# Interface variants of an antibody Fv against a Eubacteriales N-acetyltransferase

Target N-acetyltransferase: MIREFHKDELDAVMQLWMNAITKAHPFIPREHWLNQYRIVRNEHLSMAKTFVYGEHGRLKGFVSILEGSFIAALFVDADNWNHGIGTKLIEWCQKKYPHLEVNVYKKSENTVHFYTKHGFVVERELTNSDTCEQELFMTWKKD

Starting Fv: VH: QVQLVQSGAEVKKPGASVKVSCKASGYFFSNIAIHWVRQAPGQGLEWMGYIDISDGDTKYNEKFKGKATMTSDTSASTAYMELSSLRSDDTAVYYCARPITYGSPFNYWGQGTTVTVSS VL: DIVMTQSPSTLSASVGDRVTITCKASQSIKKQLAWYQQKPGKAPKLLISDASILRSGVPSRFSGSGSGTEFTLTISSLQPDDFATYFCQQFKSFPWTFGQGTKLEIK

Binder residues are prefixed HC (heavy chain) or LC (light chain), and unprefixed residues belong to the target. Numbering runs sequentially along each chain. All structures are computer models, and every binding outcome is predicted from them rather than measured.

In the starting complex, CDR-H1 meets the helical residues Glu43 and His44 and, with CDR-H2, approaches Asp130 in a loop. CDR-H3 reaches from Leu66, Glu67 and Phe70 to the strand carrying Arg124. The light chain's contacts include His99, Glu101, Arg124 and Thr139.

## The Glu67 loop, the His44 helix and their surroundings

The first mutant carries HC p.Tyr108Trp, replacing a CDR-H3 tyrosine that lies against Glu67 and hydrogen-bonds to it. This variant is predicted to bind far less strongly than the starting Fv, which remains the parent sequence. No reliable pose emerges, but the larger indole may be unable to reproduce the bond made by tyrosine.

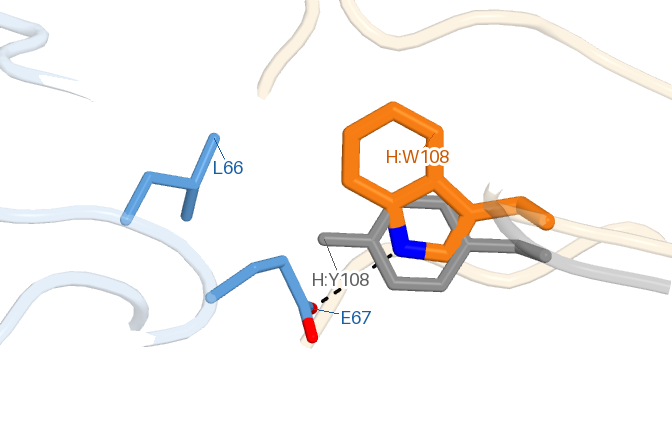
HC p.Tyr108Trp beside Leu66 and Glu67, with the old side chain in gray, the new one in orange and target residues in blue. Only one of the repeated predictions is pictured each time, with dashes for its possible hydrogen bonds; only those that persist from model to model count as bonds in the text.

The next mutant pairs HC p.Asn31Tyr in CDR-H1 with LC p.Ile53Gln in CDR-L2. The asparagine touches and hydrogen-bonds to Asp130, while the isoleucine rests on His99 and Thr139. The predicted advantage goes to the parent sequence by a wide margin. The complex is too uncertain to show whether added bulk at one site or added polarity at the other is responsible.

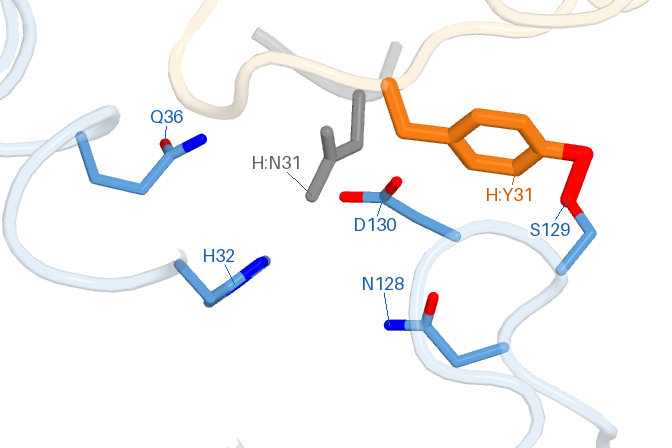
HC p.Asn31Tyr near Gln36, Ser129 and Asp130.

HC p.Phe28Leu alters a CDR-H1 residue that has a backbone hydrogen bond with His44. In the model, this variant behaves as a severely compromised binder with no well-defined placement. Leucine can make the same backbone bond, so the ring may matter for supporting the loop or filling space beside the helix.

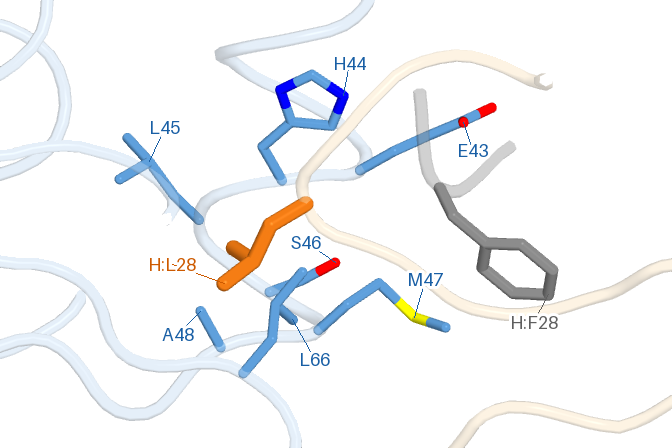
HC p.Phe28Leu, overlaid on the parent pose, near Glu43, His44, Met47 and Leu66.

HC p.Phe28Trp enlarges the same residue and comes with LC p.Arg55Thr, which removes a CDR-L2 arginine that hydrogen-bonds to Ser69 and forms a salt bridge with Glu101. With these swaps, predicted binding gets much worse. The new contacts cannot be assigned, and either the larger ring or the missing charge could contribute.

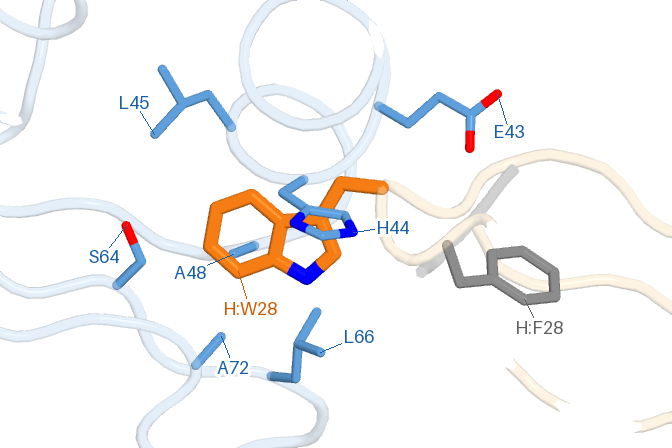
HC p.Phe28Trp, overlaid on the parent pose, near Glu43, His44, Leu66 and Ala72.

HC p.Ile100Phe puts an aromatic ring where a CDR-H3 isoleucine nestles against Leu66, Glu67 and Phe70. This variant is expected to bind far less strongly than the parent sequence. Its position on the target is uncertain, but a rigid ring may fit poorly in a space that accommodates a branched aliphatic side chain.

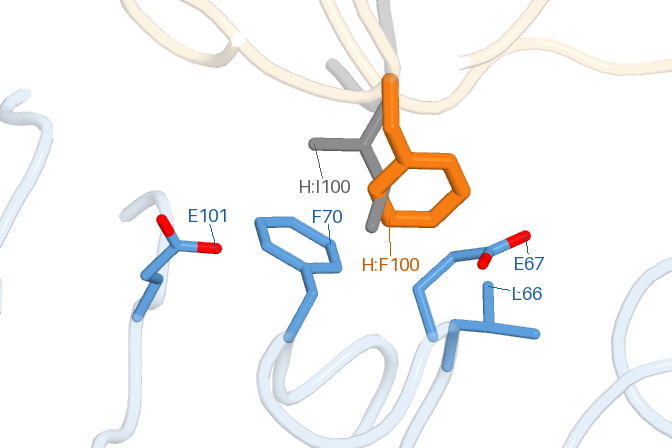
HC p.Ile100Phe near Leu66, Glu67, Phe70 and Glu101.

HC p.Phe28Leu, at the residue bonded to His44, next appears with LC p.Ser52Ile, at a CDR-L2 serine that only grazes Lys141. The computed comparison strongly favors the parent sequence, and the mutant's pose is unresolved. The leucine is already unfavorable alone, so the result shows only that the isoleucine does not rescue it.

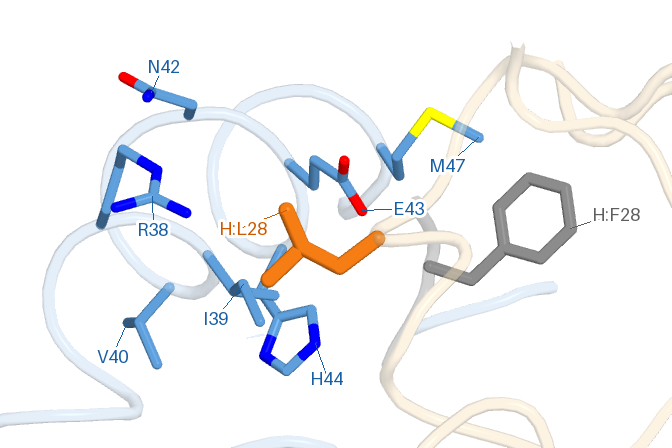
HC p.Phe28Leu, overlaid on the parent pose, near Ile39, Glu43, His44 and Met47.

HC p.Tyr108Asn exchanges the tyrosine that covers and hydrogen-bonds to Glu67 for a small amide. The modelled variant behaves as a much poorer binder and lacks a dependable pose. Asparagine can donate a hydrogen bond but may be too short to reach. Together with the tryptophan result, this suggests that the site prefers tyrosine's particular length and shape.

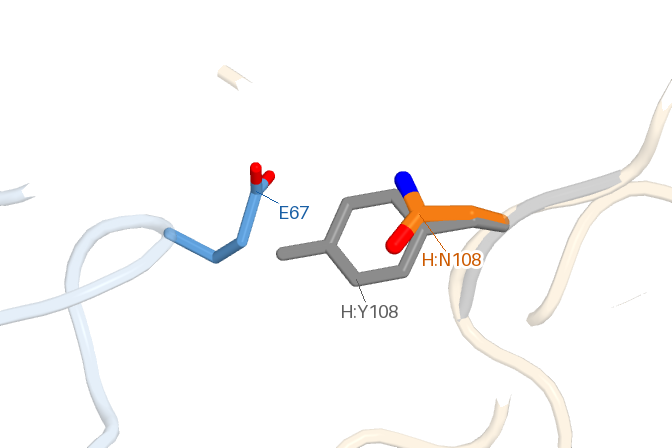
HC p.Tyr108Asn, overlaid on the parent pose, beside Glu67.

## The Asp130 loop and the surface around Phe70

HC p.Asn31Ser and HC p.Ser54Lys both face Asp130. The CDR-H1 asparagine hydrogen-bonds to it, whereas the CDR-H2 serine scarcely reaches it. With this pair, predicted binding gets better, and the mutant becomes the parent sequence. HC Lys54 lies against Asp130, while HC Ser31 makes no lasting contact. The Fv shifts, bringing HC Val2 onto Glu67 and HC Phe28 onto Ile39 and Glu43, and separating HC Phe29 from Ala72 and HC Ile100 from Leu66. The close approach of two negative charges, HC Asp52 and Asp130, also disappears. A better charge balance around this loop is a plausible cause, although neither swap is tested alone.

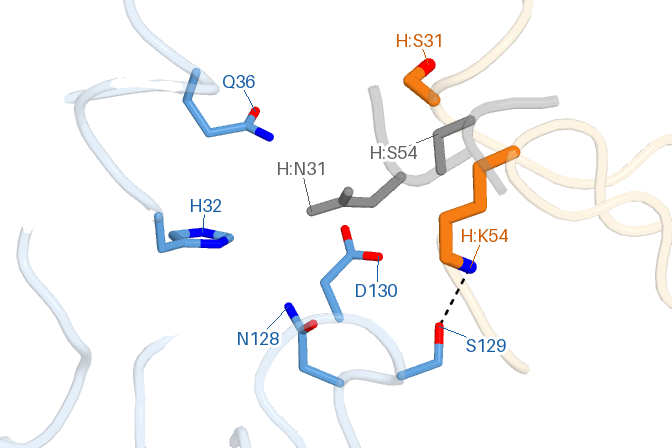
HC p.Asn31Ser and HC p.Ser54Lys near Gln36, Asn128, Ser129 and Asp130.

HC p.Thr101Leu is combined with LC p.Gln32Tyr. The CDR-H3 threonine touches Phe70 and Phe137 and hydrogen-bonds to Asn103, and the CDR-L1 glutamine leans on Arg124. This variant is predicted to bind far less strongly than the new parent sequence. Its contacts cannot be read with confidence. Both swaps add bulk, and leucine lacks the threonine hydroxyl, so crowding or a lost polar contact may be involved.

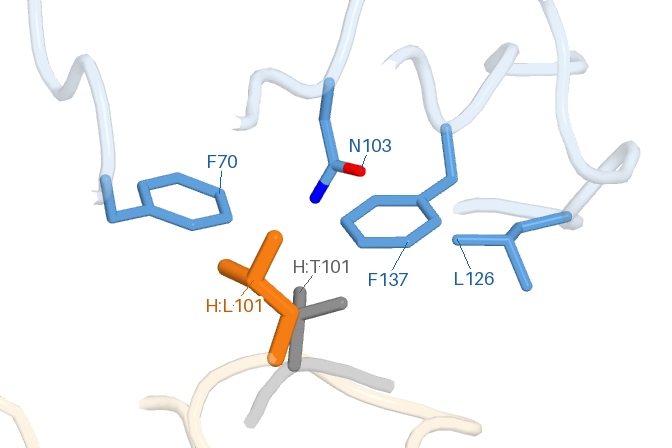
HC p.Thr101Leu, overlaid on the parent pose, near Phe70, Asn103, Leu126 and Phe137.

HC p.Thr101Tyr replaces the same threonine, accompanied by HC p.Lys54His at the lysine touching Asp130. The parent sequence holds a large predicted advantage, and no trustworthy complex is obtained. Histidine is mostly uncharged and may partner Asp130 less well. Space at HC position 101 may also be limited, although both larger residues tried there come with a second swap.

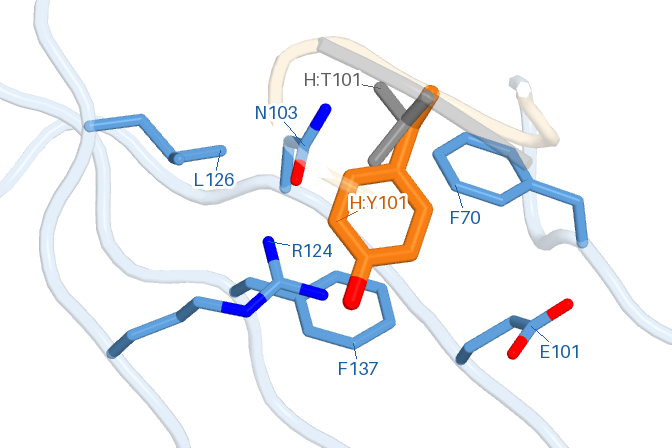
HC p.Thr101Tyr, overlaid on the parent pose, near Phe70, Asn103, Arg124 and Phe137.

The next mutant combines HC p.Ile100Leu, HC p.Tyr102Glu and LC p.Ile53Leu. In the parent sequence, HC Ile100 only brushes Glu101, HC Tyr102 has marginal contact with Arg124 and Leu126, and LC Ile53 rests on Thr139. In the model, the variant behaves as an improved binder, and all three swaps are carried forward. HC Leu100 sits against Leu66, Glu67 and Phe70, HC Glu102 hydrogen-bonds to both the backbone and side chain of Ser129, and LC Leu53 spans Glu101, Phe137 and Thr139. CDR-H1 gains contacts with Arg38 and Glu43, while HC Thr101 loses its bond to Asn103, and Glu67 loses its contact with HC Val2 and a salt bridge with HC Arg98. Better-fitting leucines and a polar anchor on Ser129 could each outweigh those losses, but their shares cannot be separated.

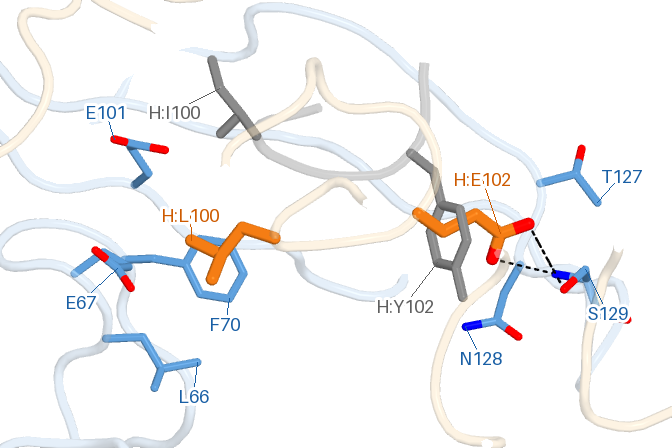
HC p.Tyr102Glu and HC p.Ile100Leu near Leu66, Glu67, Phe70, Asn128 and Ser129.

## The Glu101 and Arg124 strands

LC p.Arg55His changes only the arginine that forms a salt bridge with Glu101 and a hydrogen bond with Ser69. With this swap, predicted binding gets much worse, and the pose becomes indeterminate. A shorter, largely neutral histidine probably cannot sustain the bridge, a reading consistent with the earlier mutant carrying threonine here.

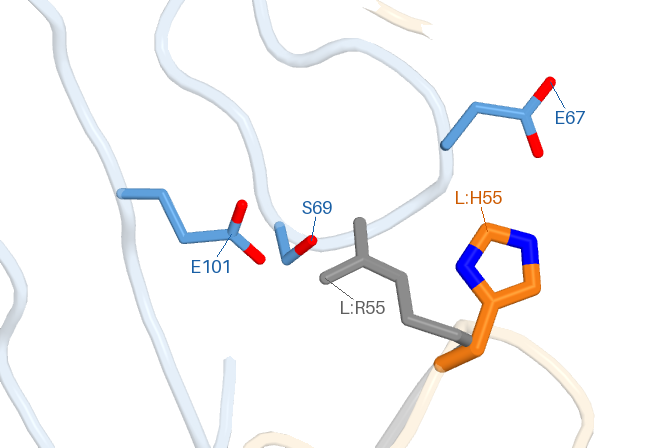
LC p.Arg55His, overlaid on the parent pose, near Glu67, Ser69 and Glu101.

LC p.Gln32Trp, LC p.Leu54Ser and LC p.Phe91Tyr alter all three light-chain loops. The glutamine and phenylalanine both lie against Arg124, and the leucine lightly contacts His99. This variant is expected to bind far less strongly than the parent sequence. Larger side chains may crowd Arg124, but without a clear pose no single swap can be blamed.

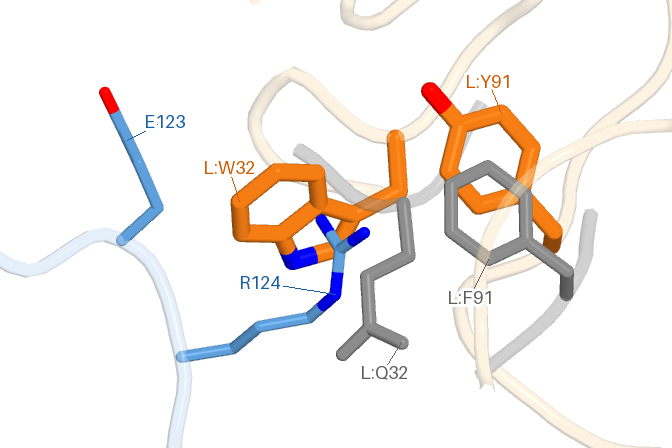
LC p.Gln32Trp and LC p.Phe91Tyr beside Glu123 and Arg124.

## The loops at Ser129 and Glu67

HC p.Asp52Arg reverses the charge of a CDR-H2 residue that just reaches Ser129. Against the parent sequence, the predicted advantage goes to the variant, which takes its place. The arginine still only skims Ser129. Elsewhere, HC Phe28 settles onto His44 and gives up its contacts with Arg38, Ile39 and Glu43. Local contacts do not explain the gain, though a positive charge may be more compatible with nearby Asp130.

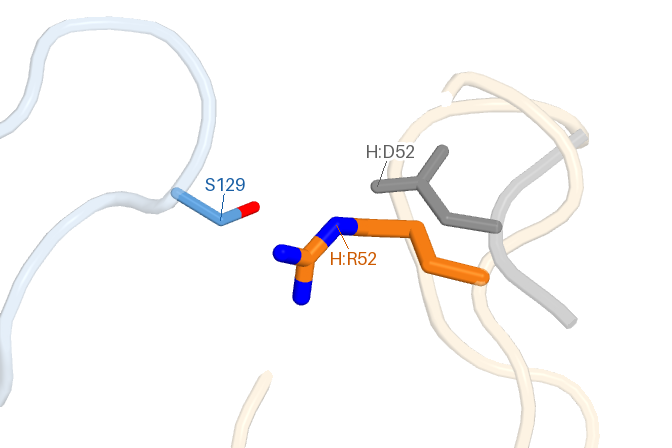
HC p.Asp52Arg beside Ser129.

HC p.Ser31Asn returns to the starting residue and is paired with LC p.Ser56Lys. Both serines make only faint contacts, HC Ser31 with Ser129 and Asp130, and LC Ser56 with Glu67 and Gly68. The modelled variant behaves as an improved binder, and both swaps are kept. HC Asn31 lies against Asp130 and LC Lys56 against Glu67. In addition, HC Tyr27 forms a backbone hydrogen bond with Glu43, HC Phe29 meets Leu66, and HC Ser30 hydrogen-bonds to Gln36. The lysine may complement the acidic loop, although no salt bridge is seen. Because swaps in both directions at HC position 31 accompany gains, its own contribution remains uncertain.

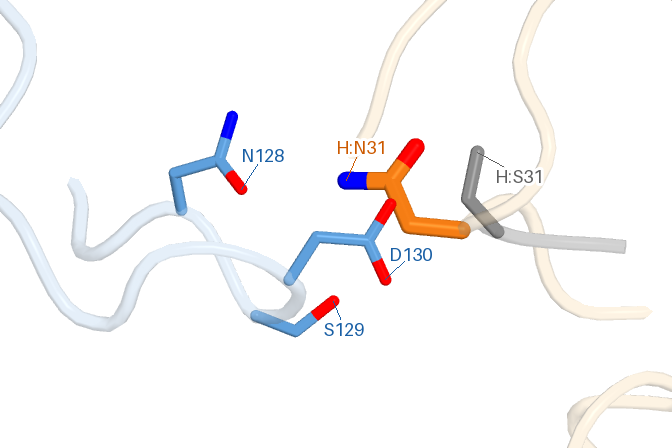
HC p.Ser31Asn near Asn128, Ser129 and Asp130.

## The whole interface

This last mutant is the best of the series. It has a confidently modelled interface and is predicted to bind far better than the starting Fv. Its net swaps are HC p.Asp52Arg, HC p.Ser54Lys, HC p.Ile100Leu, HC p.Tyr102Glu, LC p.Ile53Leu and LC p.Ser56Lys.

Final Fv: VH: QVQLVQSGAEVKKPGASVKVSCKASGYFFSNIAIHWVRQAPGQGLEWMGYIRIKDGDTKYNEKFKGKATMTSDTSASTAYMELSSLRSDDTAVYYCARPLTEGSPFNYWGQGTTVTVSS VL: DIVMTQSPSTLSASVGDRVTITCKASQSIKKQLAWYQQKPGKAPKLLISDASLLRKGVPSRFSGSGSGTEFTLTISSLQPDDFATYFCQQFKSFPWTFGQGTKLEIK

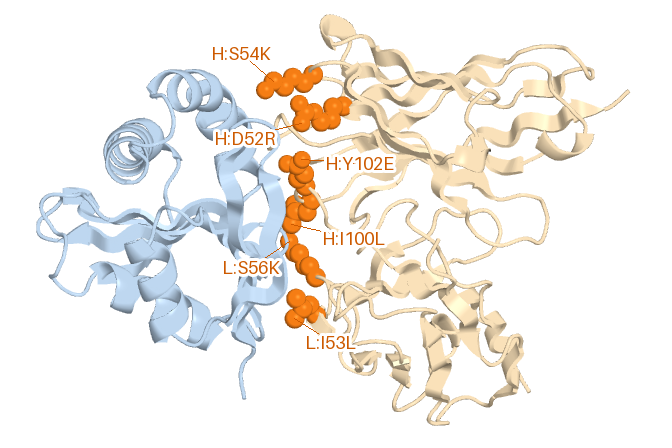
The final complex, with the target in pale blue, the binder in pale orange and side chains that differ from the start as orange spheres.

The predictions favor positive side chains facing the target's acidic residues. In the final model, HC Lys54 forms a salt bridge with Asp130, LC Arg55 forms one with Glu101, and LC Lys56 lies along Glu67. Conversely, the basic Arg124 pairs with LC Asp50. Ser129 takes hydrogen-bonding partners, supplied by HC Arg52 and HC Glu102. Among these residues, single swaps directly support the arginines at HC position 52 and LC position 55.

For packing, the predictions favor phenylalanine at HC position 28 against His44, Met47 and Leu66, and a hydrogen-bonding tyrosine at HC position 108 against Glu67. Leucine appears to suit HC position 100 beside Phe70 and LC position 53 beside His99, although the two are introduced together.

The predictions argue against replacing HC Phe28, HC Tyr108 or LC Arg55, and against phenylalanine at HC position 100. Less certainly, because the evidence comes from combined swaps, they also disfavor enlarging HC Thr101 beside Phe70, or LC Gln32 and LC Phe91 around Arg124.